User: The target is an acyl dehydratase, possibly just one domain of it, and the binder is a 65-residue minibinder.
Target sequence: MSAPLEDLLKMTPEEIQSHNERPTADELRNKTQTYYEDVNVGDELPKYVYNQTPTHLFRWSAAIENFHRIHYDLDFGMNHDKNPSILVHGSWKQSVVPQYLKDFTLPKGWPWKASFEHRAMLVPGDTLIVWAIVTNKYEKGGMGFIEVDLGMKTQDGVESMPGSATVVLPLKGGIDIPYPFVAPKD
Starting design: MKLSEFNSKNPDIFVVVEELEDMDFVSVNFVDKSGRERVTYMFGKDPDKSLEELAEEAIEEYLAR

Modelled complex:
């Protein structure tokens, strides 16, 4: 049972970390399928907790070959660009969303689409909570569609990445979701 | 709206389209003049839609905000 987001936001950073629900690779490989019928509006998805450090930022810059000084040069970030510190990459936040959604849908479901804003700067030392709440569900073309609001809040409740997404889940006893996914026509 | 028309009318916003092969997604990012990402749209792979069509869809959603 995933602890409510509002309860996590009352905890210390250390306590929030103990509620991290990011699965291991083995847990994903052995995951039981969530079916459309198992999901209710108002359900909270698992909470993924991340703690970013300057080393994580360096690793990400190197991996994507983005060497903008705001991600590693404290003096430049603070004194030239007037940022509160070096900054977590928006591209890293973008990489988290599809994994988060895909994990929910595995093994037989599929994330269809998402959108989000980049609203607040995130810095090393922040405790980051990825969250989603089911807002709507509907069936179409023999498949189950789940809509969610989602985001990435800091330990202080600051929403850095407000957004929404739609994922596709199989119906119990229903058809397999096709791969590659093609949305049903109206 | 086509990307070229959007760019002509909105010189302060850059639209960046990227295929995320590892995740089977296409990302369409709206980036301001300072280089900061402001809004991201992600679409699952669709063999019936081109990158241009997805960019146009994202532009329509962006303008409807």
């Amino acid at each position: 049972m995933s602890a409510p987001l509002e309860d996590l936001l009352k905890m210390t950073p250390e306590e929030i970390q103990s509620h991290n629900e990011r699965p291991t690779a083995d847990e994903l490989r052995n995951k039981t399928q969530t079916y459309y019928e198992d999901v209710n509006v108002g359900d909270e998805l698992p909470k993924y907790v991340y703690n970013q450090t300057p080393t994580h930022l360096f690793r990400w810059s190197a991996a994507i070959e983005n060497f903008h000084r705001i991600h590693y040069d404290l003096d430049f970030g603070m004194n030239h660009d007037k940022n509160p510190s070096i900054l977590v990459h928006g591209s890293w936040k973008q990489s988290v969303v599809p994994q988060y959604l895909k994990d929910f849908t595995l093994p037989k479901g599929w994330p269809w689409k998402a959108s989000f804003e980049h609203r607040a700067m995130l810095v090393p030392g922040d405790t980051l909570i990825v969250w989603a709440i089911v807002t709507n569900k509907y069936e179409k073309g023999g498949m189950g569609f789940i809509e969610v609001d989602l985001g990435m809040k800091t330990q202080d409740g600051v929403e850095s990445m407000p957004g929404s997404a739609t994922v596709v889940l199989p119906l119990k006893g229903g058809i397999d979701i096709p791969y590659p996914f093609v949305a049903p026509k109206d | 709206m086509k990307l070229s028309e959007f760019n002509s009318k909105n010189p302060d916003i850059f639209v960046v389209v990227e295929e995320l092969e590892d995740m089977d997604f296409v990302s369409v990012n709206f980036v301001d003049k300072s280089g900061r990402e402001r809004v991201t749209y992600m679409f699952g792979k669709d063999p019936d839609k081109s990158l241009e069509e997805l960019a146009e869809e994202a532009i329509e959603e962006y303008l409807a905000r």
How does the starting design sit on the target?

Model: The binder's third strand lies along a target strand, with backbone hydrogen bonds from R38, T40, M42 and G44 to the target's H118, F116, A114 and W112. Beside it, the binder's M23, F25 and M42 cover a largely nonpolar patch that includes the target's P98, P111 and F116. Polar contacts surround that patch: the binder's N29 and E37 hydrogen-bond to the target's Q94, T40 to H118, and D24 to Y179. At the edges, the binder's P47 rests against the target's P180 and V182, and R65 forms a salt bridge with E117. All of this is modelled, structures and binding outcomes alike, and no laboratory affinity measurement supports any of it. This design is the first baseline.

User: Start with the loop residue P47. What does P47Q do?

Model: P47Q leaves predicted affinity about where it was, so the baseline stays. The binder's P47 touches the target's P180 and V182, and Q47 touches the same pair. Glutamine is polar but still has a carbon chain to lay against them, which probably explains the tie.

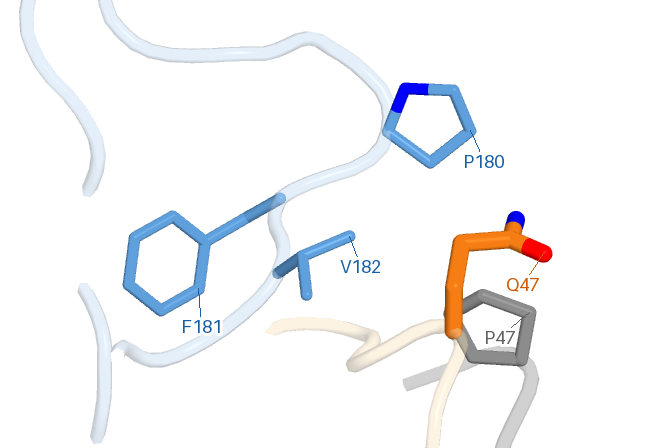
Close-up of P47Q, with the target's P180, F181 and V182. Dashes in these pictures mark polar contacts in a single prediction; a bond that most other predictions lack is treated as absent in the text.

User: What about a tyrosine there, together with a change on the second strand: S27H/P47Y?

Model: The S27H/P47Y mutant ranks lower, and the baseline is kept. The binder's S27 only grazes the target's Q94, while H27 makes fuller contact with it. However, E37 loses its hydrogen bond to that same Q94, and M42 gives up Q94 and F116 for K113 and A114. Y47 keeps P180 but loses V182. The bulkier side chains may disturb their neighbours, though the pair can't show which change costs more.

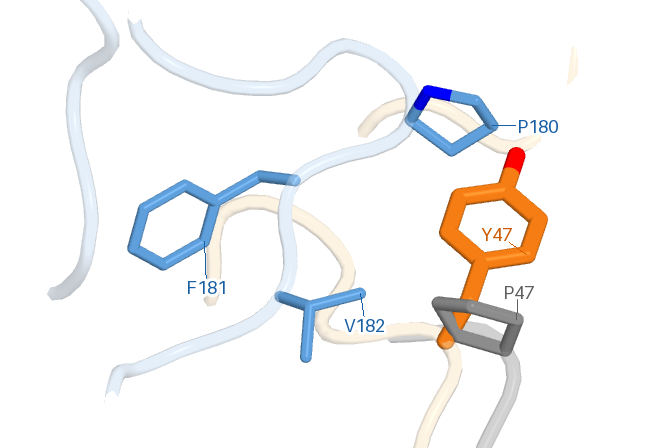
Close-up of P47Y, with the target's P180, F181 and V182.

User: T40 is on the central strand, facing the target's F116 and H118. How does T40S fare?

Model: Binding is predicted to be essentially unchanged with T40S, and the baseline stands. S40 keeps the backbone pairing with the target's F116, the contact with its side chain and the hydrogen bond to H118, and adds one to Q94. Serine retains threonine's hydroxyl, which is the likely reason so little changes.

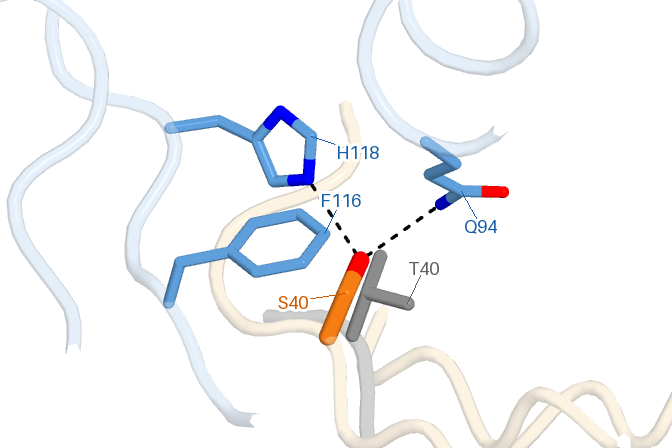
Close-up of T40S, with the target's Q94, F116 and H118.

User: Two more changes on that strand, then: R38L/F43D?

Model: R38L/F43D is predicted to impair binding, so it is not carried forward. L38 keeps the backbone hydrogen bond that R38 makes with the target's H118. F43 lies only lightly against the target's W112 and K113, whereas D43 forms a salt bridge with K113. On contacts alone this looks like a gain, so they don't explain the drop, and the two changes can't be separated.

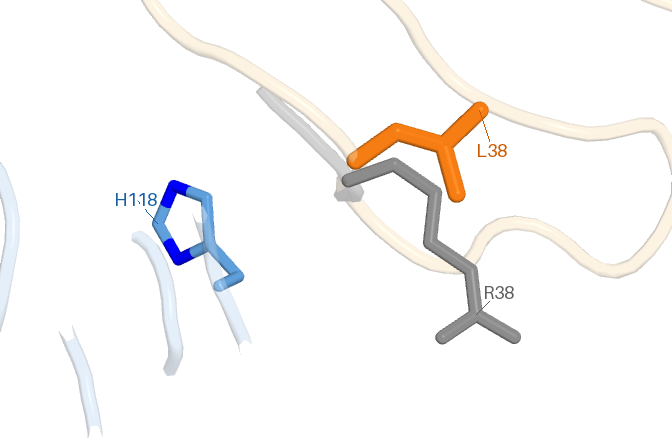
Close-up of R38L, with the target's H118.

User: S27 sits near the target's Q94. Does a longer, charged side chain help, as in S27E?

Model: No, predicted affinity is lower for S27E, and the baseline remains. E27 does gain a hydrogen bond to the target's Q94, which S27 only grazes, but the binder's E37 loses its own bond to that residue. One polar contact seems to replace another, with an extra negative charge brought in.

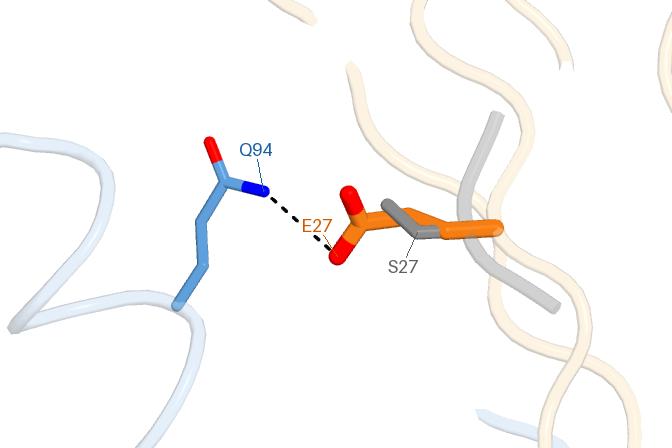
Close-up of S27E, with the target's Q94.

User: Now the nonpolar patch. What happens with F25L/M42E?

Model: The F25L/M42E mutant ranks below the baseline, which stays in place. The binder's F25 touches the target's P98 and P111, and L25 keeps only P98. M42 reaches Q94, P98 and F116; E42 holds on to P98 and F116 but loses Q94, while its backbone bond to A114 survives. E37's hydrogen bond to Q94 goes too. Placing a charge against nonpolar residues is a plausible cost, but F25L may share the blame.

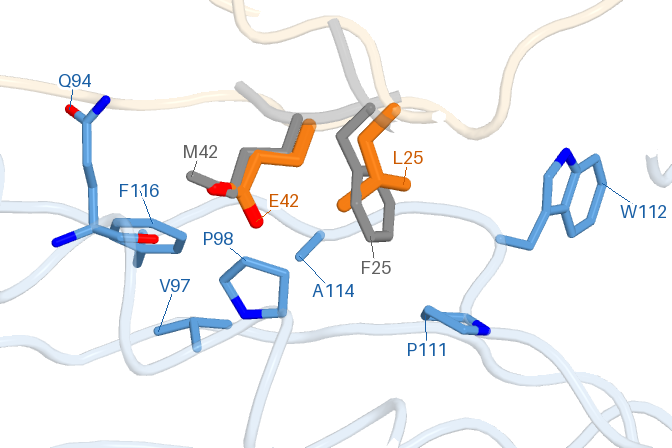
Close-up of F25L and M42E, with the target's Q94, V97, P98, P111, W112, A114 and F116.

User: Back to position 40, this time with a purely nonpolar side chain: T40L?

Model: T40L is predicted to impair binding, and the baseline holds. L40 keeps the backbone pairing and side-chain contact with the target's F116 and now touches Q94, but T40's hydrogen bond to H118 is gone. Nearby, E37 still touches Q94 without hydrogen-bonding to it. Leucine has no hydroxyl, so the lost polar contact is a likely reason.

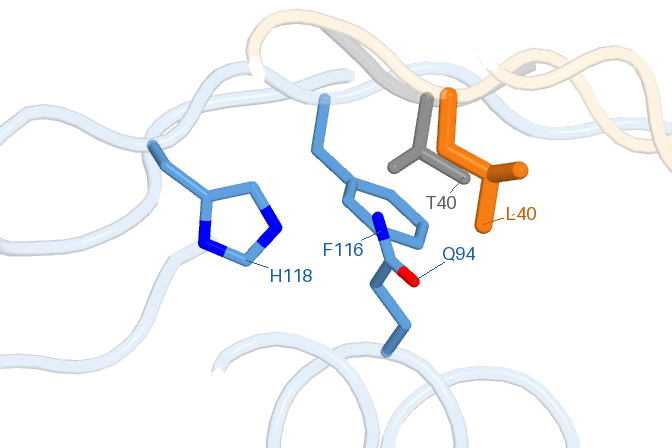
Close-up of T40L, with the target's Q94, F116 and H118.

User: And F43, at the end of that strand: F43M?

Model: Predicted affinity hardly moves with F43M, so the baseline is retained. Like F43, M43 makes only slight contact with the target's W112 and K113. Elsewhere, D24 loses its hydrogen bond to Y179, E37 loses the one to Q94, and F25 trades P98 for W112. Swapping one nonpolar side chain for another at a lightly used position may simply matter little.

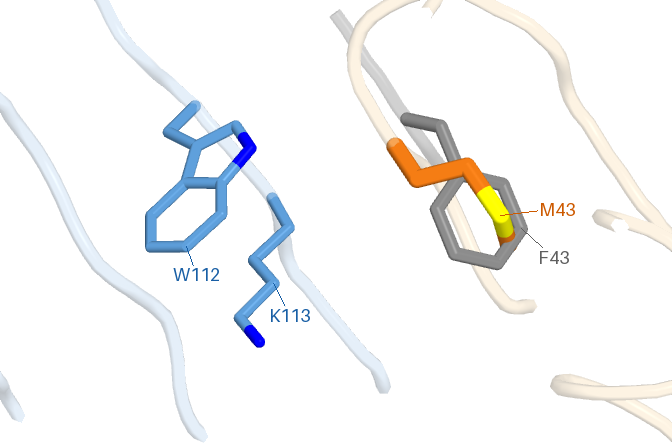
Close-up of F43M, with the target's W112 and K113.

User: D46 is in the loop near the target's F181 and V182. What does D46I do?

Model: D46I ranks level with the baseline, which doesn't change. D46 only skims F181 and V182, while I46 makes firmer contact with F181. A nonpolar side chain fits nonpolar neighbours, but here the added contact brings no predicted gain.

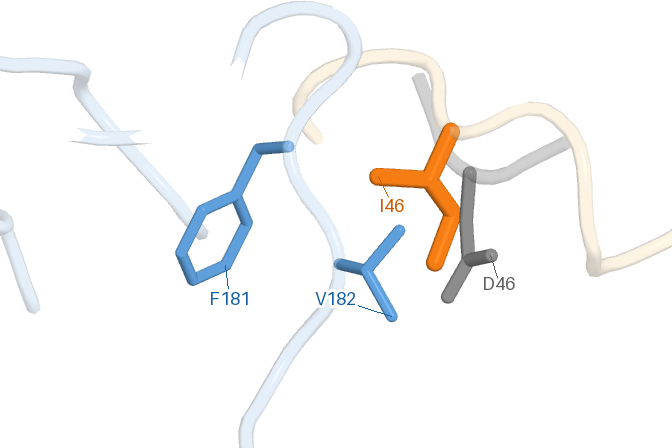
Close-up of D46I, with the target's F181 and V182.

User: Two changes in the nonpolar patch next, M23F/M42L. How do they do?

Model: Predicted affinity is higher for M23F/M42L, and this mutant becomes the new baseline. The binder's M23 touches the target's S95 and P98, while F23 keeps S95 alone. M42 touches Q94, P98 and F116; L42 keeps the last two, exchanges Q94 for V97 and retains the backbone bond to A114. Leucine's nonpolar side chain suits V97 better than it would a polar neighbour, a possible reason for the gain, but the pair doesn't reveal how much each change contributes.

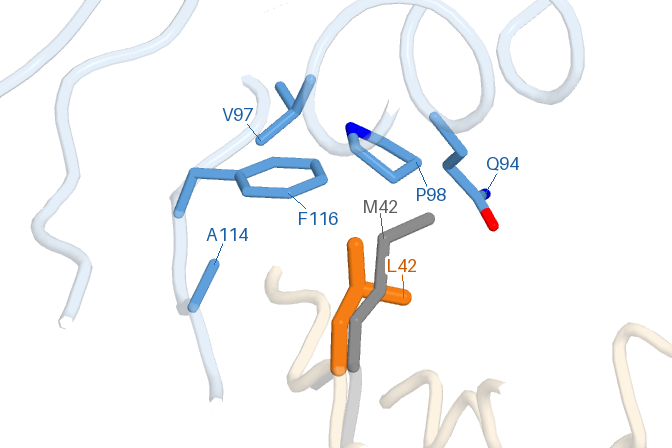
Close-up of M42L, with the target's Q94, V97, P98, A114 and F116.

User: On that new baseline, what about R38H/T40N?

Model: R38H/T40N ranks far lower, so the baseline stays. H38 keeps the backbone bond to the target's H118. N40 keeps its backbone pairing and contact with F116, but loses T40's hydrogen bond to H118 and its contact with Q94. N29's hydrogen bond to Q94 disappears as well. Asparagine is polar, yet it doesn't replace what threonine does here; R38H may also contribute.

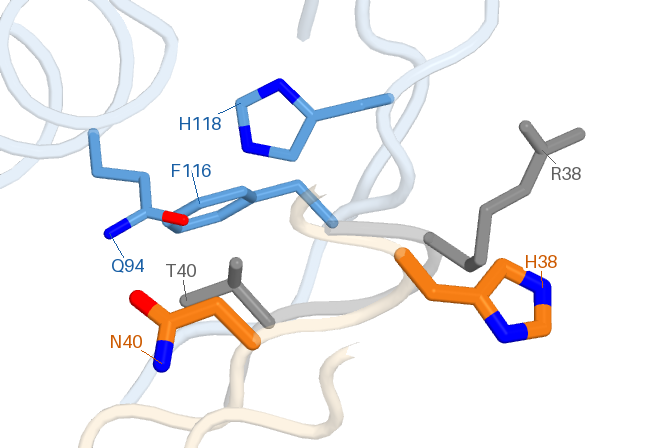
Close-up of R38H and T40N, with the target's Q94, F116 and H118.

User: D24 bonds to the target's Y179. What if it is lengthened while the loop gains a large aromatic, D24E/D46W?

Model: Binding is predicted to be much weaker with D24E/D46W, and the baseline is kept. E24 preserves the hydrogen bond to Y179 and also touches W110. W46 leaves V182, which D46 only skims, and lies on W112. Meanwhile N29 loses its bond to Q94, and E37 its contact with H118. Tryptophan's bulk may disturb the fit, but this pair alone can't assign the loss.

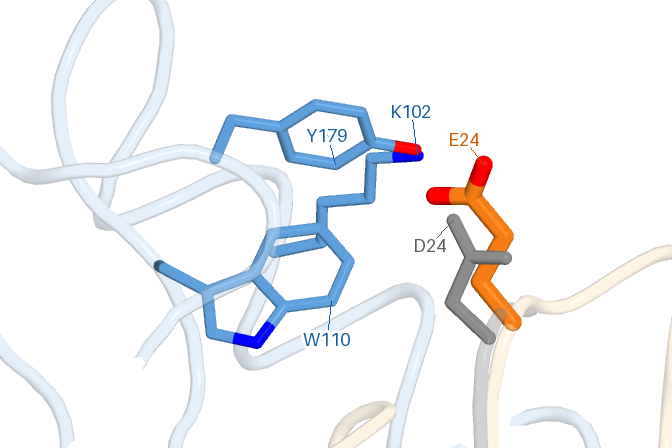
Close-up of D24E, with the target's K102, W110 and Y179.

User: Next, E37D/P47F, which shortens one acid and puts an aromatic at 47?

Model: The E37D/P47F mutant ranks lower and is dropped. D37 keeps E37's hydrogen bond to the target's Q94 and its contact with H118. F47 moves from V182 to P180, and D48 gains a salt bridge with K185. The listed contacts don't account for the decline, and either change could be responsible.

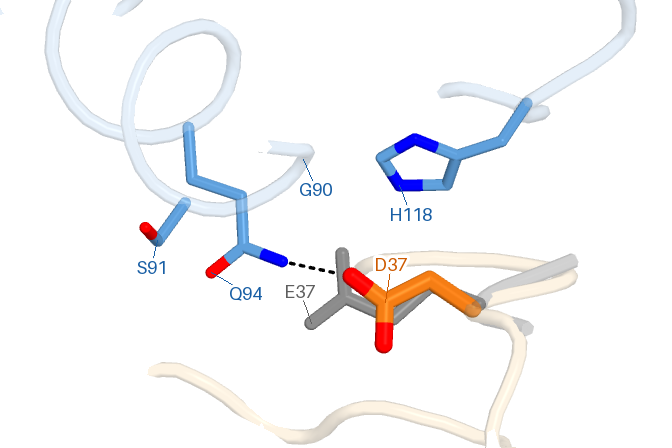
Close-up of E37D, with the target's G90, S91, Q94 and H118.

User: What does D24E do by itself?

Model: Alone, D24E makes no real difference to predicted affinity, so the baseline stays. E24 keeps the hydrogen bond to the target's Y179 and rests against its side chain too. Both residues are acids, which probably explains the tie. It also suggests that the large loss in D24E/D46W comes from D46W or from the combination.

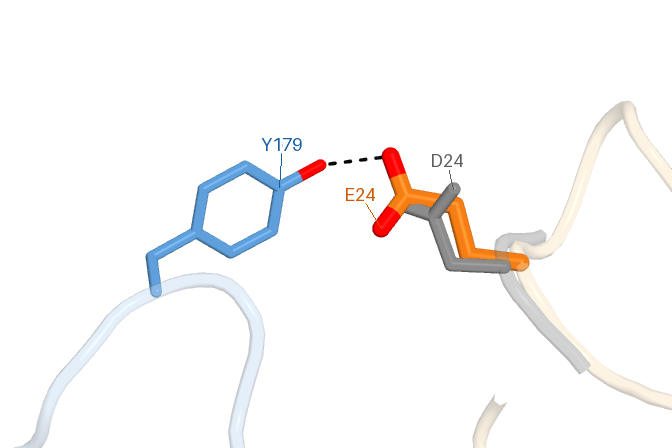
Close-up of D24E, with the target's Y179.

User: F25 covers the target's P98 and P111. How does F25M compare?

Model: F25M is predicted to improve binding and becomes the new baseline. M25 keeps P111 but gives up P98. Around it, L42 gains contact with A114 and D24 with Y179, while F23 loses S95. Methionine is nonpolar and flexible, so it may let its neighbours settle better, though the contacts offer only modest support for that.

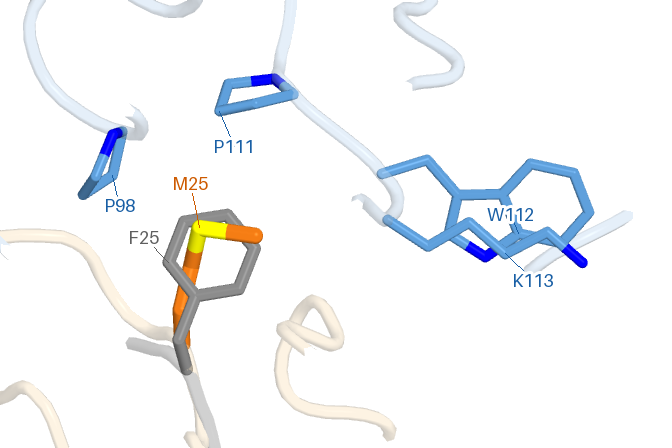
Close-up of F25M, with the target's P98, P111, W112 and K113.

User: With M25 in place, what about D24F/D46N?

Model: D24F/D46N ranks far below the baseline, which remains. The binder shifts on the target, and neither F24 nor N46 keeps a steady contact there. D24's hydrogen bond to Y179 is lost, along with M25's contact with P111 and N29's bond to Q94. Phenylalanine cannot replace the acid's charge, a likely part of the problem, but D46N is not tested separately.

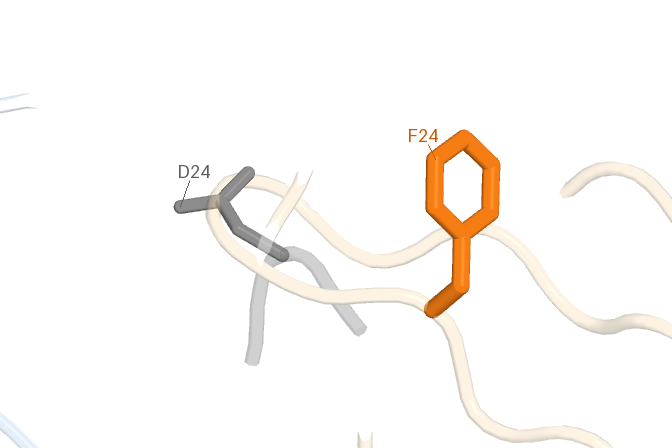
Close-up of D24F, with the old binder laid onto the new pose and no target residue close enough to be drawn.

User: And F23H, in the loop against the target's P98 and Q99?

Model: F23H leaves predicted affinity about the same, so the baseline is unchanged. H23 still touches P98 and Q99 and adds a hydrogen bond to K102. S27 gains a bond to Q94 while E37 loses its own. Histidine is aromatic like phenylalanine, which may be why it is tolerated, but its extra polar contact earns no predicted advantage.

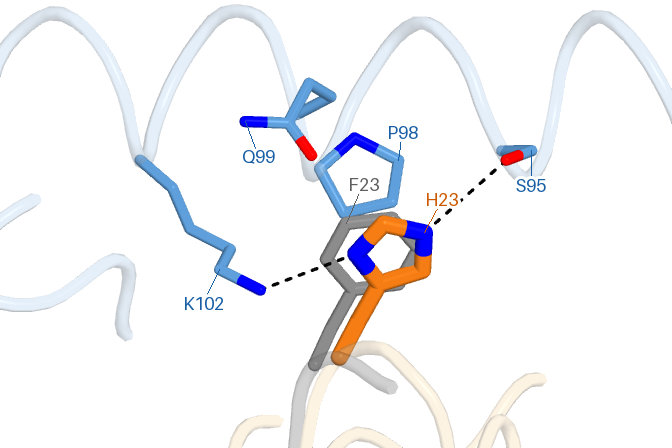
Close-up of F23H, with the target's S95, P98, Q99 and K102.

User: So which design is the overall best?

Model: It is the starting design with M23F, M42L and F25M, and its predicted affinity is far higher than the start's.
Final design: MKLSEFNSKNPDIFVVVEELEDFDMVSVNFVDKSGRERVTYLFGKDPDKSLEELAEEAIEEYLAR

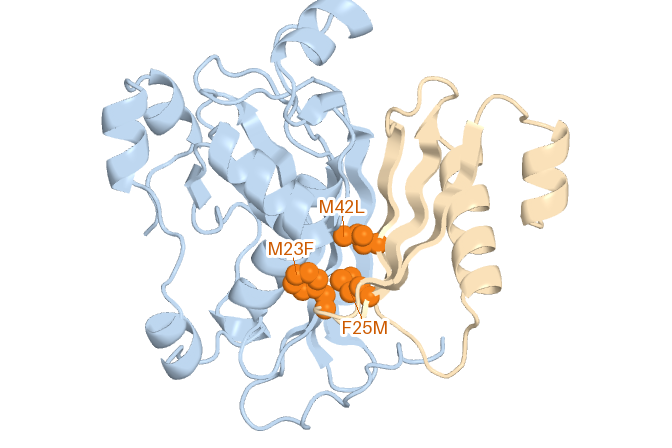
The whole final complex, with the target pale blue, the binder pale orange and the side chains that differ from the start as orange spheres.

User: What does this target want from a binder, then?

Model: The predictions favor a strand paired with the target's 112–118 stretch, with nonpolar side chains beside it. At 42, leucine sits among the target's V97, P98, A114 and F116; glutamate there appears only in a losing pair. At 25, flexible methionine ranks above phenylalanine, and at 23 an aromatic residue serves well, though M23F's own share is unproven.

The polar positions are particular. Position 40 favors a small hydroxyl side chain that can reach H118: serine matches threonine, leucine ranks lower, and asparagine falls far behind alongside R38H. Position 24 favors an acid for Y179, since glutamate matches aspartate, while phenylalanine appears in a mutant that shifts the pose. N29 and E37 are worth keeping near Q94, and R65 opposite E117, although the evidence for each is mostly its contact in the final model.

At the edges, position 47 accepts proline or glutamine, while both aromatics tried there come in losing pairs. Position 46 tolerates isoleucine, but tryptophan is best avoided. Serine at 27 looks safer than glutamate. Finally, a new salt bridge or hydrogen bond is no guarantee: F43D and S27E each gain one, yet their mutants rank lower.